The surface this binder covers is made mostly of beta strands, with a loop phenylalanine and a bit of helix alongside. It mixes hydrophobic side chains, charged ones and exposed backbone, and it belongs to a WYL domain-containing protein, of which our sequence may be a single domain.

Here is the target: MKILAEPIDAIVKFKGKEKPIPYKFRYSDAYGRLQEVRVDRILFCDEIKIAGIRALVYRCQSIVNGVEKLYELKYIVPECRWELYKM

And here is the starting design, a helical minibinder of 73 residues: GAIEERLRRWAERMTRAQAREVLRLLKGGTDSREVARAILRALGWSTDDEEAIKTVADNLTERLIRELERALQ

Nothing here is measured: the structures are computed, and every effect on binding is judged from their modelled interfaces.

## Step 1: Arg13 and Thr55

We begin with two replacements in the binder, glutamine in place of Arg13 and isoleucine in place of Thr55. Predicted binding is stronger. Ile55, in helix 4, keeps threonine's contacts with the target's Ile11 and Lys13 and adds Tyr23, while Gln13 only grazes target Asp9. Better hydrophobic packing may outweigh two losses, binder Glu51's packing against target Lys13 and binder Asn59's hydrogen bond to target Val12, though neither replacement is tested alone. Both enter the running best.

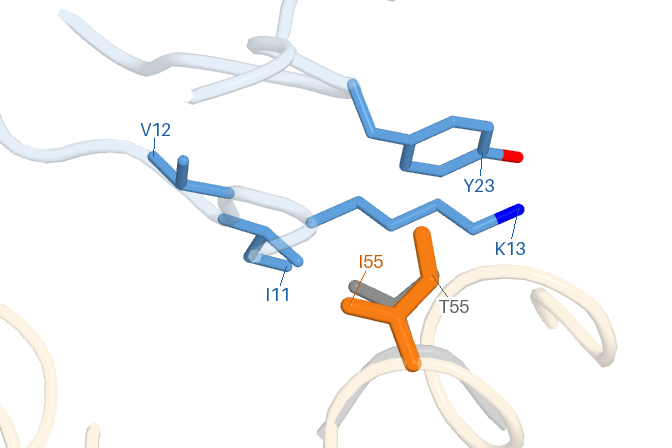
Isoleucine (orange) in place of Thr55 (gray), with target Ile11, Val12, Lys13 and Tyr23 in blue. Here and below, any dashes link polar atoms that lie close in one sampled model; the text goes by what most predictions agree on, which may be fewer bonds.

## Step 2: Gly1 and Glu5

Serine in place of Gly1, with alanine in place of Glu5, is predicted to be harmless but no help, so the running best stays. Ser1 brushes the target's Cys80 as glycine did, and Ala5 still rests against it, suggesting that this contact needs no charge.

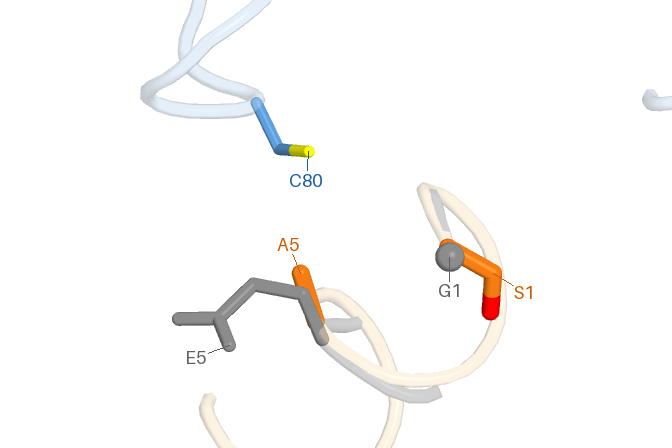
Alanine in place of Glu5 and serine in place of Gly1, with target Cys80.

## Step 3: Glu5 and Ile55

Leucine in place of Glu5 and arginine in place of Ile55 are predicted to destabilize the complex greatly. No reliable pose emerges, so we cannot read the new contacts. A long, charged arginine may fit poorly among the target's Ile11, Tyr23 and positive Lys13, but the leucine could share the blame.

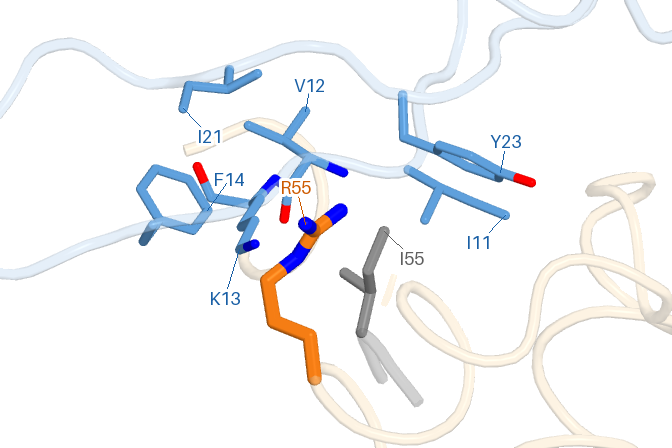
Arginine in place of Ile55, overlaid on the earlier pose, with target Ile11, Lys13 and Tyr23.

## Step 4: Arg6 and Gln13

With proline in place of Arg6 and aspartate in place of Gln13, the design is predicted to bind worse. Pro6 still touches the target's Phe14 but loses arginine's hydrogen bond to the Val12 backbone, and Asp13 no longer grazes target Asp9. Proline may distort helix 1, and the two aspartates may repel.

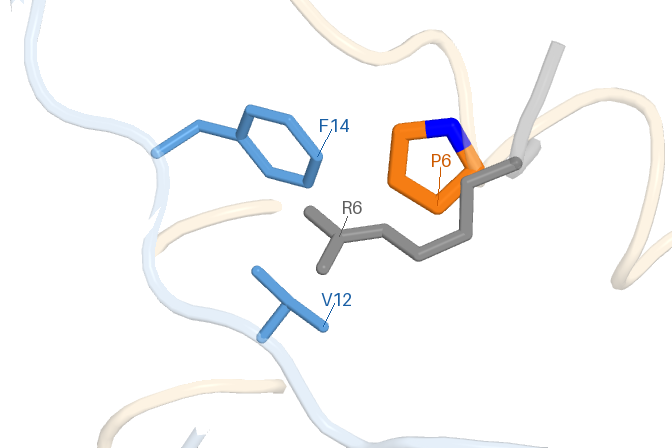
Proline in place of Arg6, with target Val12 and Phe14.

## Step 5: Arg6 and Val35

Asparagine in place of Arg6 and isoleucine in place of Val35 leave predicted binding about the same and are not kept. Position 35 makes no steady target contact either way. Asn6 holds on to the target's Phe14 and drops the Val12 backbone bond, while binder Asn59 gains one there, perhaps compensating.

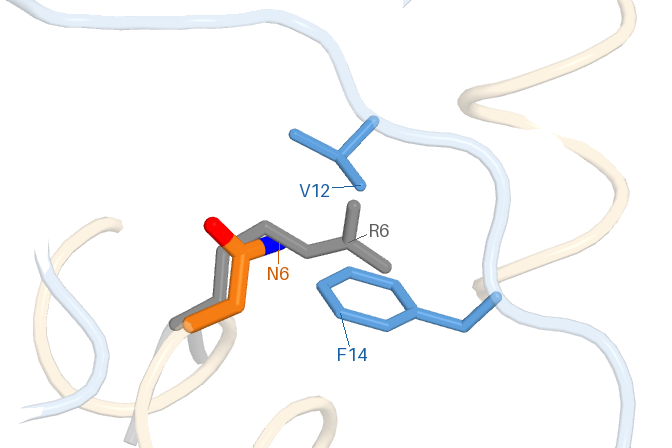
Asparagine in place of Arg6, with target Val12 and Phe14.

## Step 6: Arg9 and Trp45

Next come alanine in place of Arg9 and phenylalanine in place of Trp45, and predicted binding is much weaker. Alanine cannot make arginine's hydrogen bonds to the backbone of target Glu79 and Cys80. Phe45, in a binder loop, meets the same strand residues as tryptophan, but its smaller ring probably fills the site less well. Either change could matter.

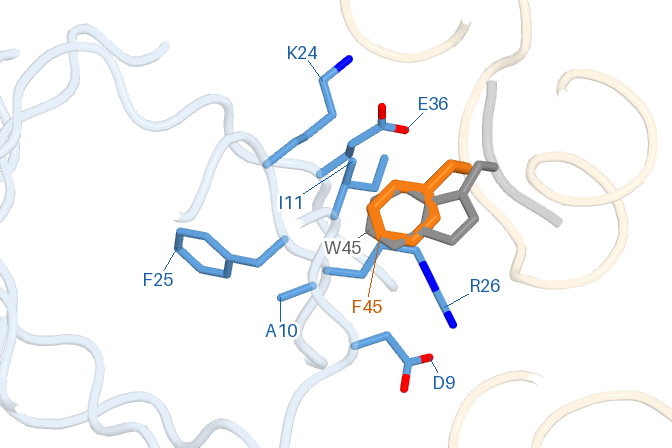
Phenylalanine in place of Trp45, amid target Asp9, Ala10, Ile11, Lys24, Phe25, Arg26 and Glu36.

## Step 7: Ile3 and Asn59

Leucine in place of Ile3 and glutamine in place of Asn59 are predicted to stabilize the complex. Leu3 lies against the target's Phe14 as isoleucine did. Where Asn59 only skimmed target Val12 and Phe14, Gln59 hydrogen-bonds to the Val12 backbone. Glutamine's longer reach is a plausible explanation, although the leucine may contribute too. This becomes the running best.

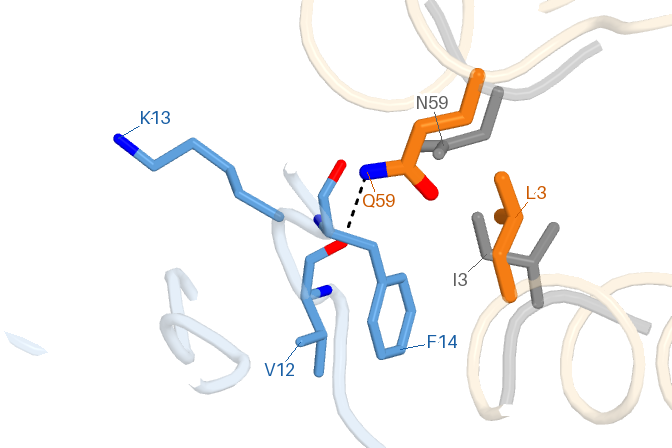
Glutamine in place of Asn59 and leucine in place of Ile3, with target Val12, Lys13 and Phe14.

## Step 8: Arg9 and Ala71

The design with lysine in place of Arg9 and valine in place of Ala71 comes out level in the prediction and is set aside. Lysine keeps the bonds to the backbone of target Glu79 and Cys80, so another long, positive donor seems sufficient. Position 71 stays out of the interface.

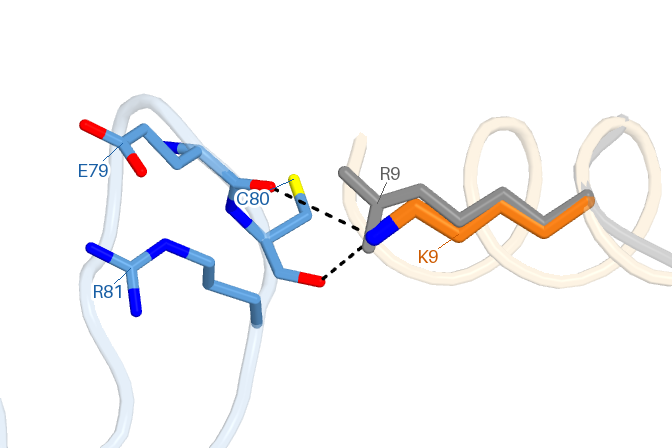
Lysine in place of Arg9, with target Glu79, Cys80 and Arg81.

## Step 9: Ser46 and Glu51

Alanine in place of Ser46 and arginine in place of Glu51 are predicted to be harmless, without displacing the running best. Ala46 loses serine's side-chain hydrogen bond to target Glu36 but keeps the one from its own backbone. Arg51 leans on target Tyr23 as glutamate did, despite the reversed charge.

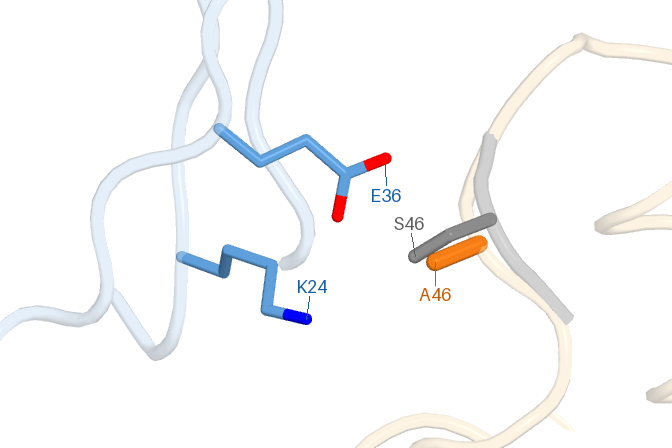
Alanine in place of Ser46, with target Lys24 and Glu36.

## Step 10: Gln13 and Ala52

With methionine in place of both Gln13 and Ala52, predicted binding hardly moves, and neither is kept. Met13 remains peripheral. Met52 extends beyond target Tyr23 to Ile11 and Lys24, but binder Ile55 loses its own contact with that isoleucine, so gain and loss may cancel.

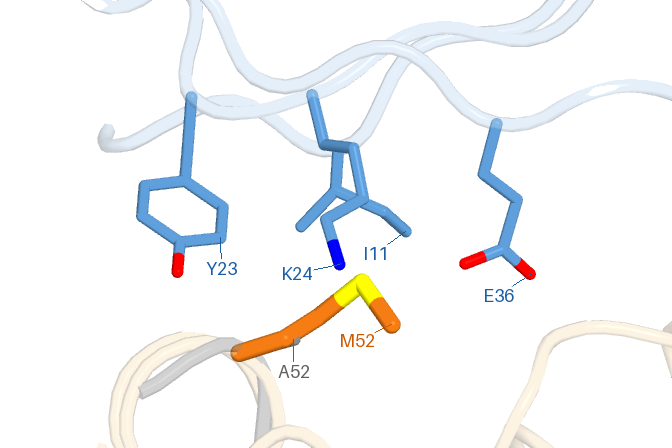
Methionine in place of Ala52, with target Ile11, Tyr23 and Lys24.

## Step 11: Trp45 and Ser46

Lysine in place of Trp45 and tyrosine in place of Ser46 are predicted to be very harmful. The binder has no dependable placement, so we can only reason from the old contacts. Flexible, charged lysine is unlikely to reproduce tryptophan's broad packing across the strands, and tyrosine may crowd the target's Glu36.

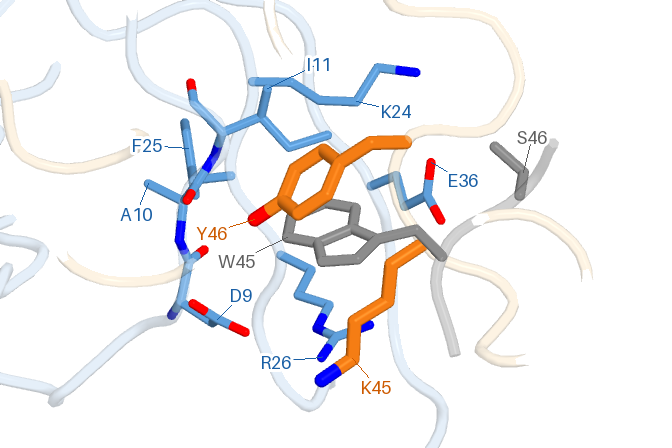
Lysine in place of Trp45 and tyrosine in place of Ser46, overlaid on the earlier pose, with target Ile11, Lys24, Arg26 and Glu36.

## Step 12: Leu3 and Glu51

Glutamate in place of Leu3 and aspartate in place of Glu51 make little difference to predicted binding, and the running best stands. Glu3 still meets target Phe14, and Asp51 still meets target Tyr23. Neither contact appears very selective.

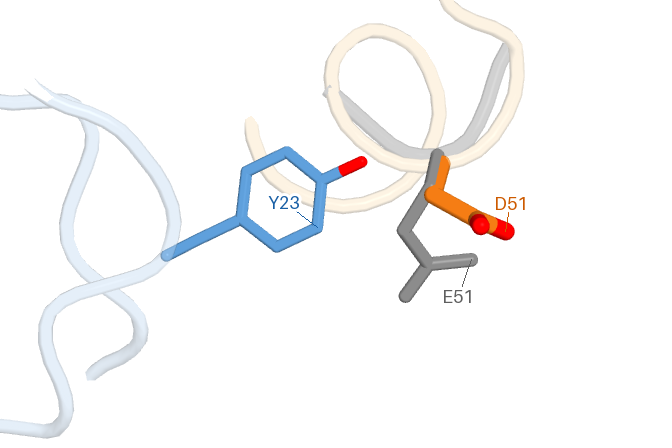
Aspartate in place of Glu51, with target Tyr23.

## Step 13: Ala2 and Ala52

Given glutamine in place of Ala2 and leucine in place of Ala52, the design comes out behind in the prediction. Gln2 reaches past target Phe14 to Pro20 and Tyr75. Leu52 gains contact with target Ile11 while binder Ile55 loses it. Methionine made that same trade in step 10 without apparent cost, which casts some suspicion on position 2.

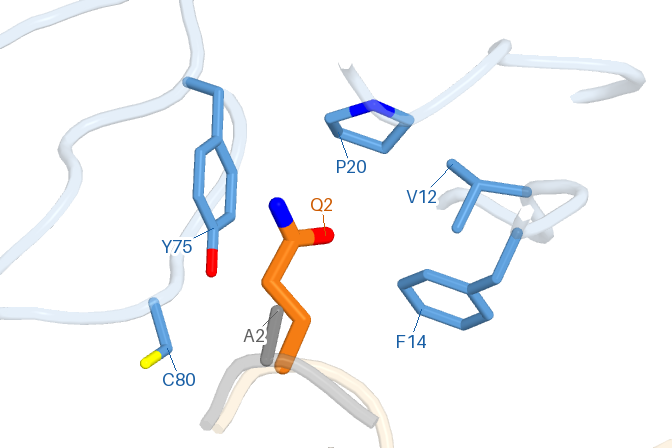
Glutamine in place of Ala2, with target Phe14, Pro20 and Tyr75.

## Step 14: Leu3 and Trp45

Now we combine glutamate in place of Leu3 with phenylalanine in place of Trp45, and the design is predicted to bind far worse. Phe45 loses touch with target Ala10, Glu3 leaves target Phe14, and the binder's Gly44 backbone loses its bond to target Arg26. Since Glu3 was tolerated in step 12 and both Phe45 designs fall far behind, losing tryptophan is the likelier cause.

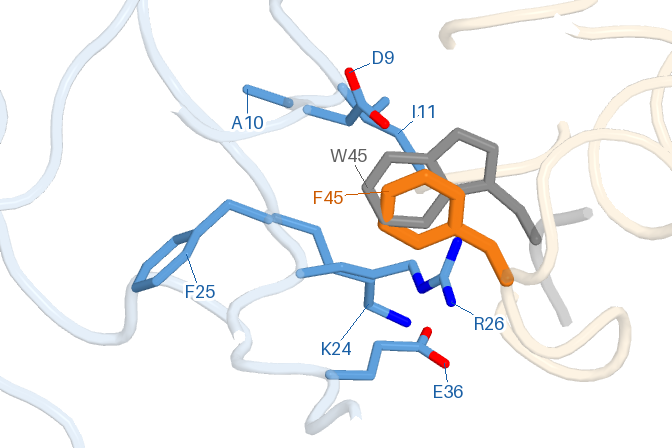
Phenylalanine in place of Trp45, with target Ala10, Ile11, Phe25 and Arg26.

## Step 15: Arg6 and Asp49

Glutamine in place of Arg6 and phenylalanine in place of Asp49 weaken predicted binding. Arg6 by now packs against target Val12 and Phe14, and glutamine keeps only the latter. Phe49 touches target Lys24 but gives up aspartate's salt bridge to it and hydrogen bond to Tyr23. Because position 6 has tolerated asparagine, those polar losses look more important.

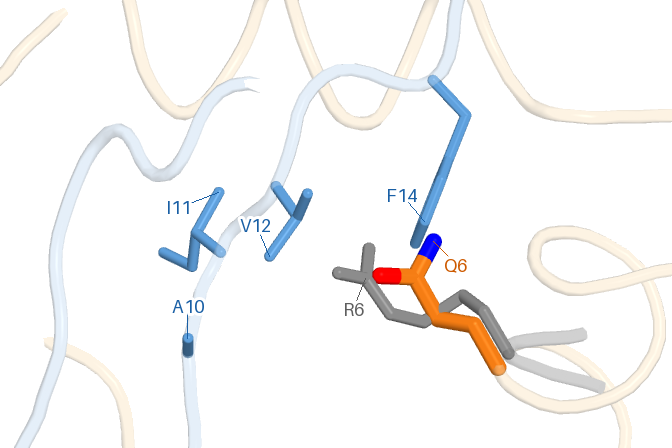
Glutamine in place of Arg6, with target Ala10, Ile11, Val12 and Phe14.

## Step 16: Arg6 and Leu43

Asparagine in place of Arg6, paired with valine in place of Leu43, is predicted to be neutral and is not carried forward. Asn6 keeps target Phe14 but not Val12, perhaps offset by binder Trp10's new contacts with target Asp9 and Ile11. Position 43 bonds to target Arg26 through its own backbone, which valine preserves.

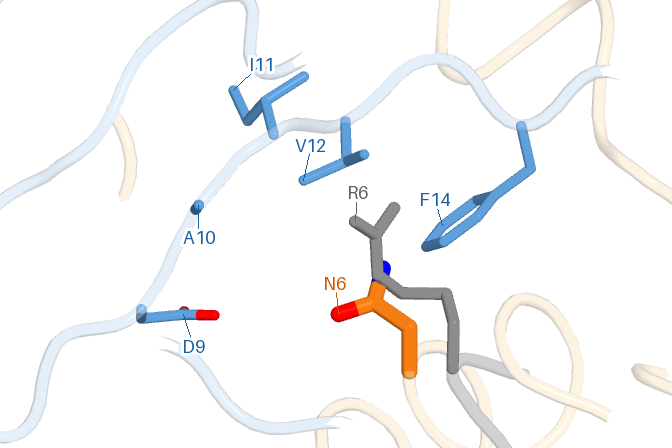
Asparagine in place of Arg6, with target Asp9, Ile11, Val12 and Phe14.

## Step 17: Gln13 and Asp49

Methionine in place of Gln13 and asparagine in place of Asp49 are predicted to be harmful. Met13 only brushes target Asp9 and Arg26, as it did harmlessly in step 10. Asn49 retains the hydrogen bond and packing with target Tyr23 but, being neutral, loses the salt bridge to Lys24. That points to the charge as what matters.

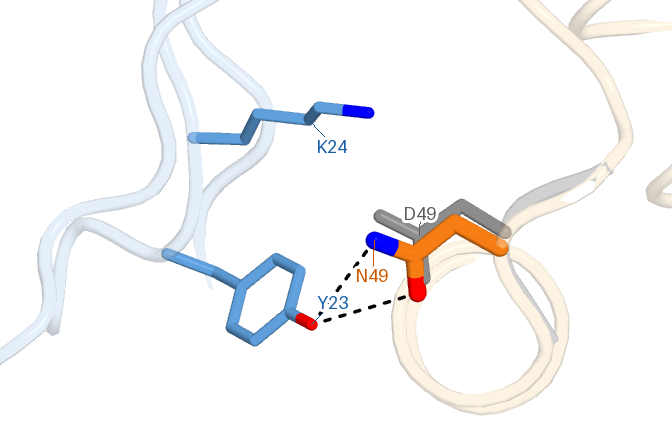
Asparagine in place of Asp49, with target Tyr23 and Lys24.

## Step 18: Ala2 and Leu40

With leucine in place of Ala2 and histidine in place of Leu40, predicted binding is weaker. Leu2 adds target Pro20 and Tyr75 to its Phe14 contact, and His40 presses on target Ile11, which leucine scarcely reached. These added contacts do not explain the decline, though bulk at position 2 or a polar ring against isoleucine might.

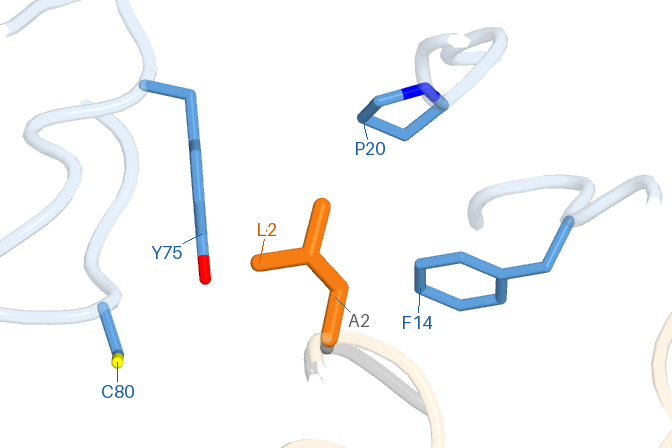
Leucine in place of Ala2, with target Phe14, Pro20 and Tyr75.

## Step 19: Asp49 and Ala52

Glutamate in place of Asp49 and serine in place of Ala52 come out even with the running best in the prediction and are not adopted. Glu49 preserves the hydrogen bond to target Tyr23 and the salt bridge to Lys24, consistent with a need for negative charge. Ser52 trades packing against that tyrosine for a hydrogen bond to the lysine.

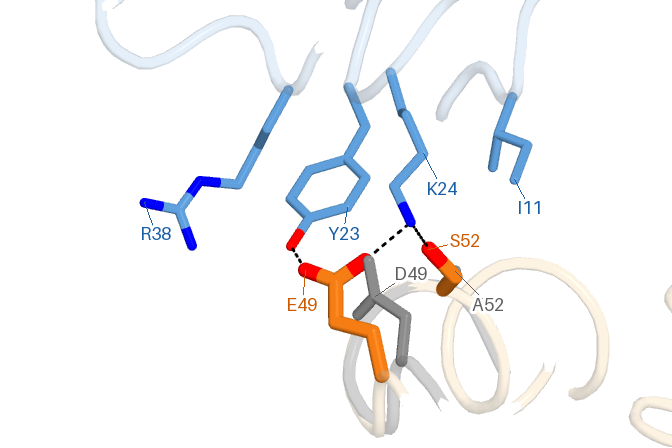
Glutamate in place of Asp49 and serine in place of Ala52, with target Tyr23 and Lys24.

## What the predictions favor

The best design overall comes from step 7. It carries Leu3, Gln13, Ile55 and Gln59, has a confidently modelled interface, and is predicted to bind better than the start.

Its sequence is: GALEERLRRWAEQMTRAQAREVLRLLKGGTDSREVARAILRALGWSTDDEEAIKIVADQLTERLIRELERALQ

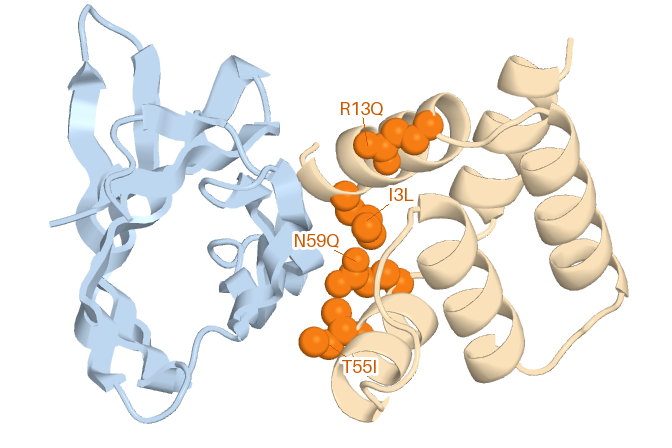
The whole final complex, with the target pale blue, the binder pale orange and the changed side chains as orange spheres.

The predictions favor a binder built around tryptophan at position 45, spanning the target's strands, with neighboring backbone groups bonding to target Arg26 and Glu36. They favor aspartate or glutamate at 49, facing target Lys24 and Tyr23, and apparently arginine or lysine at 9, reaching the backbone of target Glu79 and Cys80. Hydrophobic isoleucine at 55 and hydrogen-bonding glutamine at 59 also look suitable, although each arrives with a second replacement.

Binder positions 3, 43 and 51 seem more forgiving, and 6 accepts asparagine. The main things to avoid are a smaller ring or a lysine at 45 and an uncharged residue at 49. With less certainty, the predictions also discourage arginine at 55, proline at 6 and a bulky side chain at 2, where touching more of the target comes with weaker predicted binding.